# Side-chain replacements in a minibinder against an Arthrobacter monooxygenase

The target was antibiotic biosynthesis monooxygenase from Arthrobacter.

Target sequence: MTVLVQNLVPGLTREQYEGIAAALRDKLMATPGFNAHYAYESEGGMTVVEIWEAATQHDAWFDNNVRPNLPVEVTPEKHELANEMTA

Starting minibinder sequence: NNPSSLLSDDEQRELFKIFFQASVNYAYKLRPIVYKYKKGLGVILSDSEVKKIKRFLEYLRSGLQKMKDDLSDEEFEDIKKMIEEILDLLQ

In silico complex, binder last:
Amino acid sequence: MTVLVQNLVPGLTREQYEGIAAALRDKLMATPGFNAHYAYESEGGMTVVEIWEAATQHDAWFDNNVRPNLPVEVTPEKHELANEMTA
Amino acid sequence: NNPSSLLSDDEQRELFKIFFQASVNYAYKLRPIVYKYKKGLGVILSDSEVKKIKRFLEYLRSGLQKMKDDLSDEEFEDIKKMIEEILDLLQ
Repeated sequence: MTVLVQNLVPGLTREQYEGIAAALRDKLMATPGFNAHYAYESEGGMTVVEIWEAATQHDAWFDNNVRPNLPVEVTPEKHELANEMTA
Repeated sequence: NNPSSLLSDDEQRELFKIFFQASVNYAYKLRPIVYKYKKGLGVILSDSEVKKIKRFLEYLRSGLQKMKDDLSDEEFEDIKKMIEEILDLLQ
């Protein structure tokens, strides 16, 4: 089931996010099940939103490439999509 | 360093440094909130919120040890004191 995955990363600046995105971009885009990645500045940090074909594919990506580099515990928020309309 | 990662060791280390600094930024913002909570100055934190803040700071304290070689002694001690101060308030 297609999922929306959301993370608020408190304290992360736009410049810091851009450095992370540059390091991960090509690898993420090549990962099975990856669909879309969006990010915006939010109160206290950056909010990242991703669309994946399945939660398990996101979890494999995240647990291998992101979580090991976090100094703190993070639990990505996941929501099954009821609909998706794209241009 | 995760051998299953698509990132090089250097890339993984750089990501850790960036996330560590973001976490320190957030901890500095938490400090006045925790002070006000403990002093009864209009901030209310649930038991669940207090637990989350304590857990975050405990992990950040462990992360600080991994940053010892990347920080000056002064920076290391300043961050350590900030973390300990907040944790002491929540005891």

All structures and binding effects described here were predicted by computation, not measured.

## Arginine in place of Leu6

Within the binder, arginine in place of Leu6 decreased the predicted affinity for the target. This loop leucine had rested against the target's Lys27 and Asn65, with a backbone hydrogen bond to Asn65. Arginine only grazed Lys27, and the binder's Asn2 and Ser5 lost their hydrogen bonds to the target's Asn64 backbone. A positive charge beside a lysine may have unsettled the loop. The starting design remained the running best.

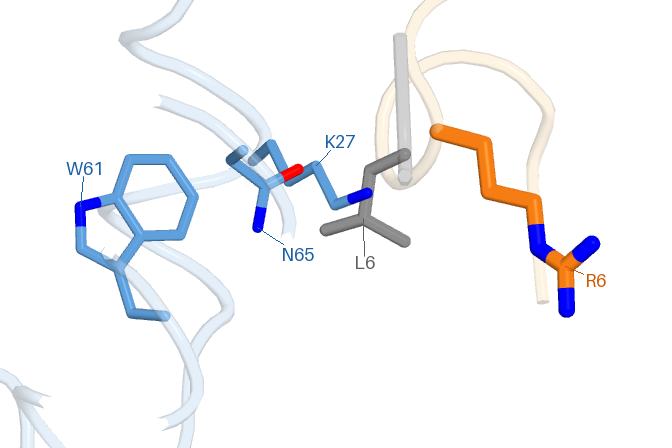
Arginine (orange) in place of Leu6 (gray), with the target's Lys27, Trp61 and Asn65 in blue. Here and below, any dashes link polar atoms that lie close in one sampled model; some don't hold up in repeat predictions, and the text doesn't count them.

## Asparagine in place of Ser4

The mutant with asparagine in place of Ser4 was predicted to perform better against the target than the running best. Both residues made only glancing contact from the loop to the target's Asn64, so the contacts did not explain the gain. Asn4 was carried forward.

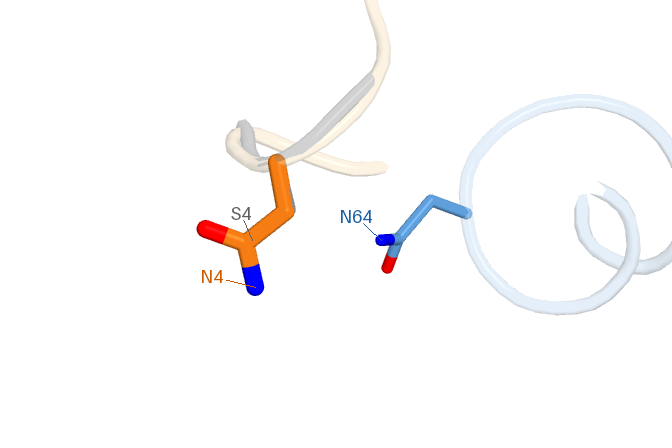
Asparagine in place of Ser4, with the target's Asn64.

## Isoleucine in place of Ala22

With isoleucine in place of Ala22, affinity was estimated to be far lower than that of the running best. The alanine, in the binder's first helix, had sat against the target's Gly11 and Leu12. The mutant could not be placed reliably on the target, leaving its contacts unknown. A branched side chain may simply have been too large for a space that suited a methyl group. Ala22 stayed.

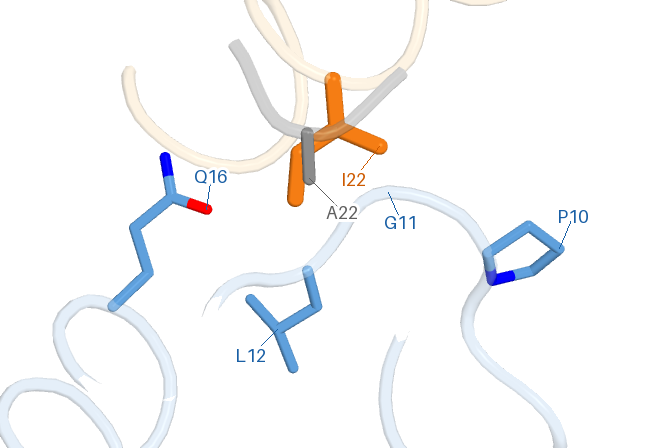
Isoleucine in place of Ala22, with the target's Pro10, Gly11, Leu12 and Gln16.

## Aspartate in place of Asn25

The modelled interface with aspartate in place of Asn25 was likely about as good as that of the running best. From the first helix, asparagine had hydrogen-bonded to the backbone of the target's Gly11. Aspartate, which lacks the amide hydrogen-bond donor, found no lasting contact. The binder's Tyr26 gained contacts with the target's Gly11 and Gly44, perhaps offsetting the loss. The replacement was not kept.

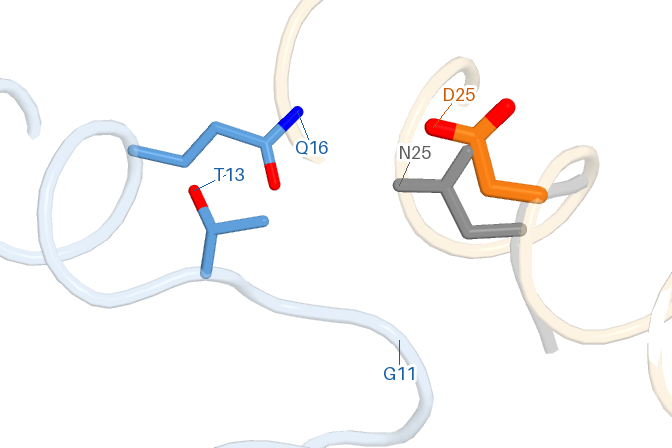
Aspartate in place of Asn25, with the target's Gly11, Thr13 and Gln16.

## Glutamine in place of Lys29

Relative to the running best, glutamine in place of Lys29 made the predicted interaction stronger. The lysine, farther along the first helix, had only brushed the target's Gly44. Glutamine settled against that loop residue and hydrogen-bonded to its backbone. Glycine leaves its backbone accessible to an amide, and the new bond plausibly outweighed a lost contact between the binder's Phe19 and the target's Val9. Gln29 joined Asn4 in the running best.

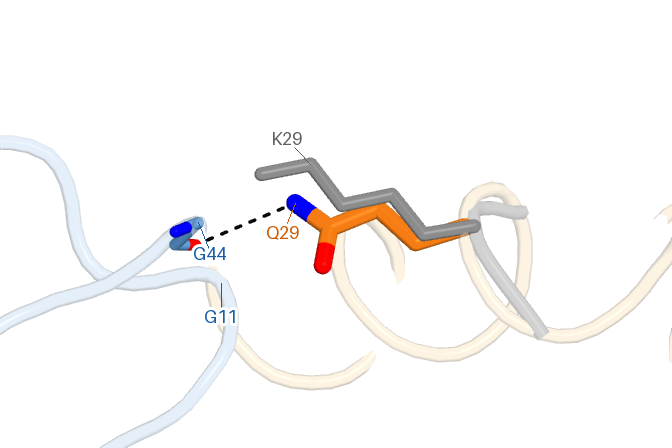
Glutamine in place of Lys29, with the target's Gly11 and Gly44.

## Glutamine in place of Leu7

Glutamine in place of Leu7 greatly decreased the binder's predicted affinity. The loop leucine had lain against the target's Leu24 and Lys27. Glutamine kept both neighbours and added a hydrogen bond to the target's Asn65 backbone. However, the binder's Asn2 lost its hold on the target's Asn64 and Pro68, and the binder's Ser5 lost its bond to Asn65. One new bond apparently could not repay a disturbed loop and a polar group beside Leu24. Leu7 was retained.

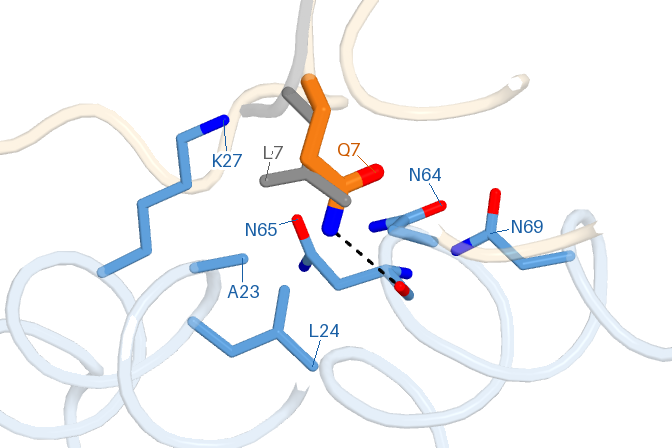
Glutamine in place of Leu7, with target residues including Leu24, Lys27, Asn64 and Asn65.

## Glutamine in place of Tyr59

Against the target, the form with glutamine in place of Tyr59 was computed to perform better than the running best. In the binder's second helix, tyrosine had leaned on the target's Val72 and Glu73. Glutamine preserved those contacts and hydrogen-bonded to both the backbone and the side chain of Glu73. Its flexible amide probably reached polar partners that the rigid ring could not. Gln59 was carried forward.

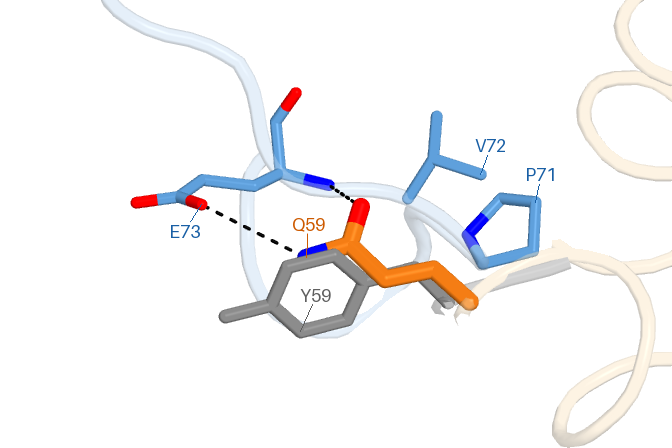
Glutamine in place of Tyr59, with the target's Pro71, Val72 and Glu73.

## Histidine in place of Phe20

The affinity of the mutant with histidine in place of Phe20 was estimated to be close to that of the running best. Either ring met the target's Pro71 from the first helix, suggesting that a smaller, more polar ring could cover the proline adequately. Phe20 stayed.

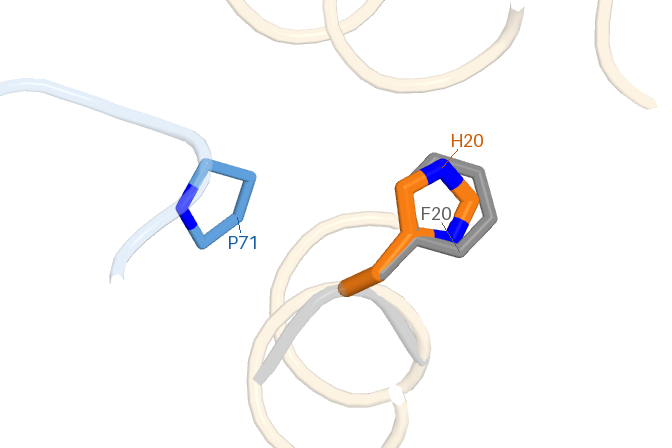
Histidine in place of Phe20, with the target's Pro71.

## Isoleucine in place of Arg55

Isoleucine in place of Arg55 gave a predicted interface likely equal to that of the running best. Arginine had formed a salt bridge from the second helix to the target's Glu73. Isoleucine did not consistently reach the target, and the binder's Gln59 also lost its bond to the Glu73 side chain. The contacts did not explain why these losses cost so little, although salt bridges exposed to water often contribute only modestly. Arg55 was retained.

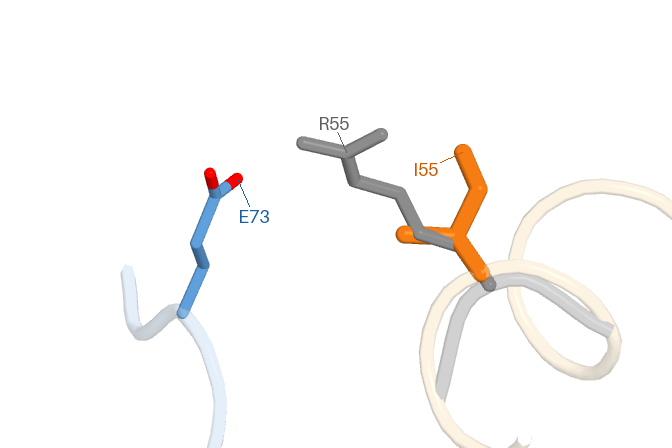
Isoleucine in place of Arg55, with the target's Glu73.

## Isoleucine in place of Leu15

Relative to the running best, isoleucine in place of Leu15 made the modelled interaction neither stronger nor weaker. This first-helix leucine had touched the target's Ile20, Leu24 and Asn69, whereas isoleucine reached only Leu24 and Asn69. An aliphatic side chain of the same size seemed sufficient despite its different branching. The running best kept Leu15.

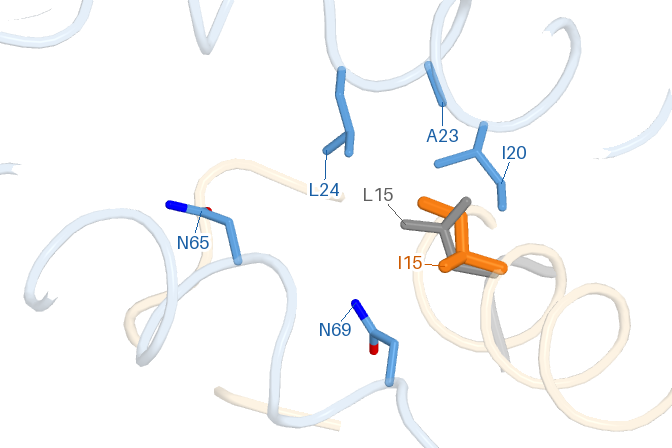
Isoleucine in place of Leu15, with target residues including Ile20, Leu24 and Asn69.

## Methionine in place of Phe20

Within the binder, methionine in place of Phe20 left the predicted affinity essentially unaltered. Methionine took over the contact with the target's Pro71, though the binder's Phe16 lost touch with the target's Leu70. Together with the histidine result, this suggested that quite different side chains could cover Pro71 and that a ring was unnecessary. The replacement was not adopted.

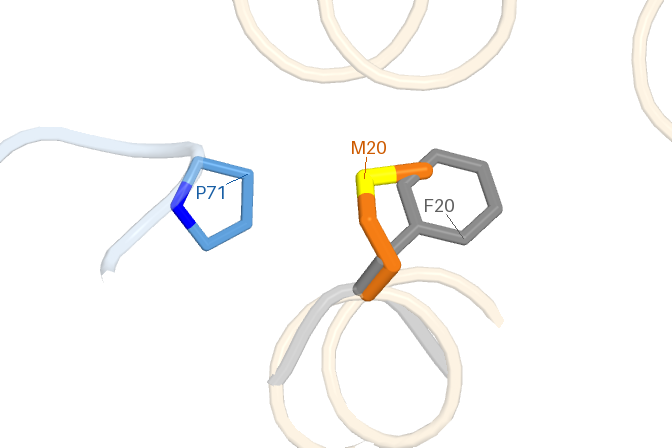
Methionine in place of Phe20, with the target's Pro71.

## Leucine in place of Phe19

The form with leucine in place of Phe19 was expected to perform on a par with the running best. From the first helix, phenylalanine had spanned the target's Ile20, Leu70 and Pro71. Leucine held Ile20 and Pro71 but missed Leu70, and the binder's Leu15 parted from the target's Leu24. The smaller hydrophobic residue apparently still covered enough of this nonpolar patch. Phe19 remained.

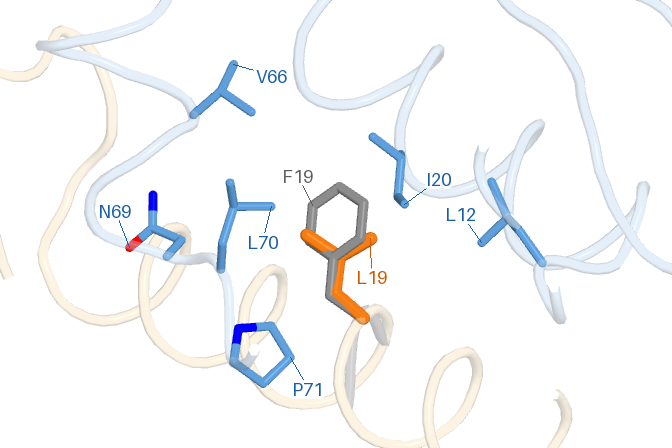
Leucine in place of Phe19, with target residues including Ile20, Leu70 and Pro71.

## Histidine in place of Gln21

With histidine in place of Gln21, the estimated affinity stayed near that of the running best. Both side chains merely skimmed the target's Gln16, so this first-helix position probably lay at the rim of the interface. The binder's Phe20 lost contact with the target's Pro71 at no evident cost. Gln21 was kept.

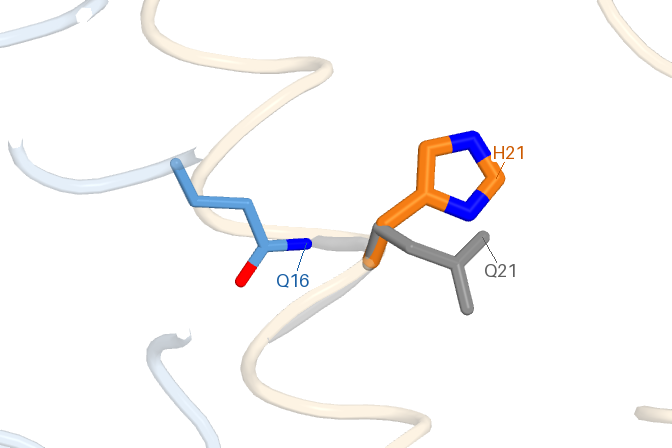
Histidine in place of Gln21, with the target's Gln16.

## Isoleucine in place of Tyr26

The computed interface with isoleucine in place of Tyr26 was likely far worse than that of the running best. Like tyrosine, isoleucine touched the target's Pro10. The visible loss came one turn along the first helix, where the binder's Gln29 gave up both its contact and its hydrogen bond with the target's Gly44. The large tyrosine ring may have helped position this part of the helix against the target's loops. Tyr26 stayed.

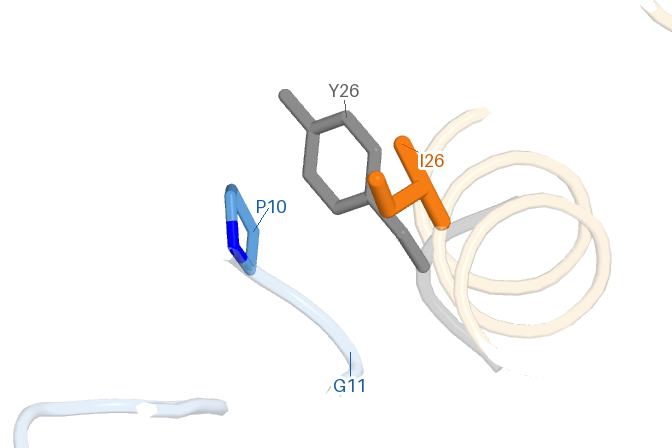
Isoleucine in place of Tyr26, with the target's Pro10 and Gly11.

## Glutamate in place of Ser23

Compared with the running best, glutamate in place of Ser23 weakened the predicted interaction. The first-helix serine had scarcely reached the target's Pro71 and Val72. Glutamate pressed against both and hydrogen-bonded to the Val72 backbone, but the binder's Gln59 lost its bond to the target's Glu73 side chain. Partly burying a negative charge near Glu73 may have cost more than the new contacts returned. Ser23 was retained.

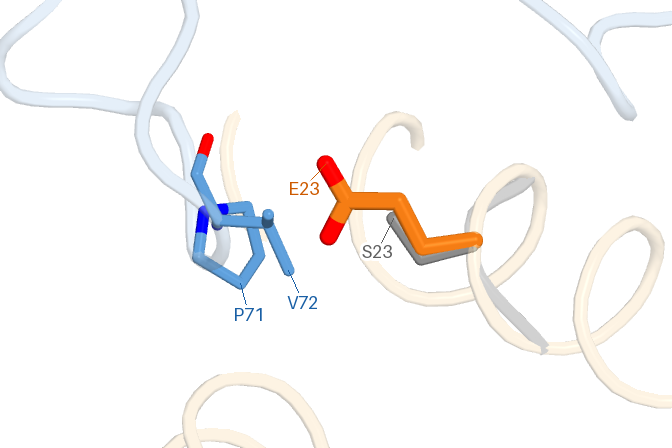
Glutamate in place of Ser23, with the target's Pro71 and Val72.

## Tyrosine in place of Leu15

Tyrosine in place of Leu15 decreased the binder's computed affinity. It kept leucine's contacts with the target's Ile20, Leu24 and Asn69 and added Ala23, while the binder's Phe19 and Ala22 picked up the target's Val9 and Gly11, respectively. These gains did not account for the decline. Since isoleucine had been tolerated, tyrosine's bulk or its hydroxyl may have fitted poorly against the target's helix. The replacement was dropped.

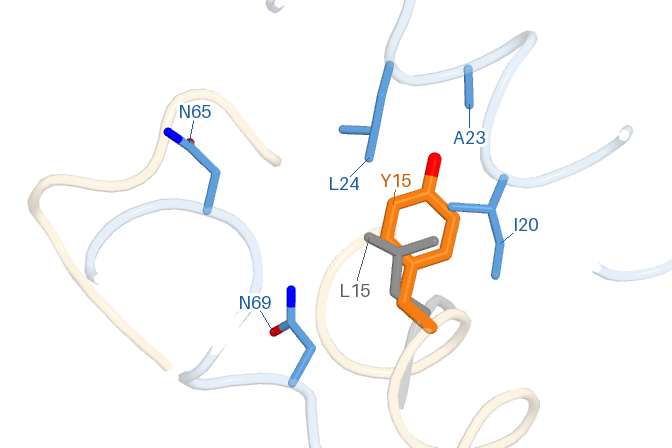
Tyrosine in place of Leu15, with target residues including Ile20, Ala23, Leu24 and Asn69.

## The resulting design

The best design overall carried asparagine in place of Ser4, glutamine in place of Lys29 and glutamine in place of Tyr59. It was predicted to bind far better than the starting design, and its interface was modelled with confidence.

Final sequence: NNPNSLLSDDEQRELFKIFFQASVNYAYQLRPIVYKYKKGLGVILSDSEVKKIKRFLEQLRSGLQKMKDDLSDEEFEDIKKMIEEILDLLQ

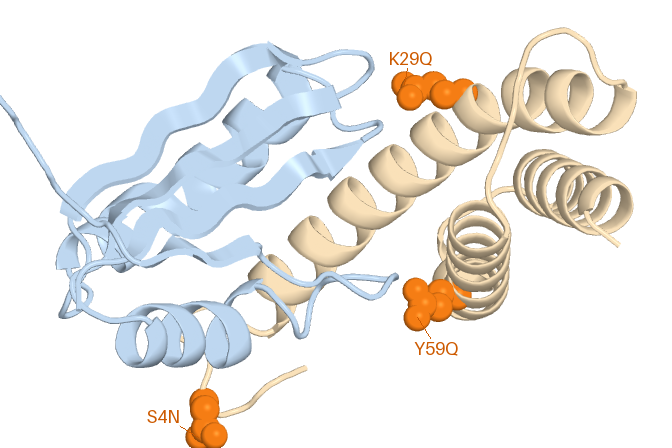
The whole final complex, with the target in pale blue, the binder in pale orange and the side chains that differ from the start as orange spheres.

## What this target wants from a binder

The predictions favored a hydrophobic centre flanked by hydrogen bonds. In the binder's first helix, Leu15, Phe16, Ile18 and Phe19 together covered the target's Ile20, Leu24, Leu70 and Pro71. Position 15 suited leucine or isoleucine, position 19 accepted phenylalanine or leucine, and position 20 tolerated phenylalanine, histidine or methionine. In the binder's loop, the models preferred leucines at positions 6 and 7, which lay near the target's Lys27 and seemed to support the neighbouring hydrogen bonds to its Asn64 and Asn65.

Against the target's Pro10 to Leu12 stretch, the predictions favored a small alanine at binder position 22 and tyrosine at 26. Glutamines at 29 and 59 supplied neutral amides for the target's Gly44 and Glu73. Asparagine was preferred at position 4 for no visible reason, while the polar contacts of the binder's Asn25 and Arg55 each appeared dispensable.

The replacements to avoid, according to the predictions, were above all isoleucine at 22 or 26 and glutamine at 7, followed by arginine at 6, tyrosine at 15 and glutamate at 23. Extra contacts alone were a poor guide: the predictions favored new hydrogen bonds where the existing ones survived alongside them.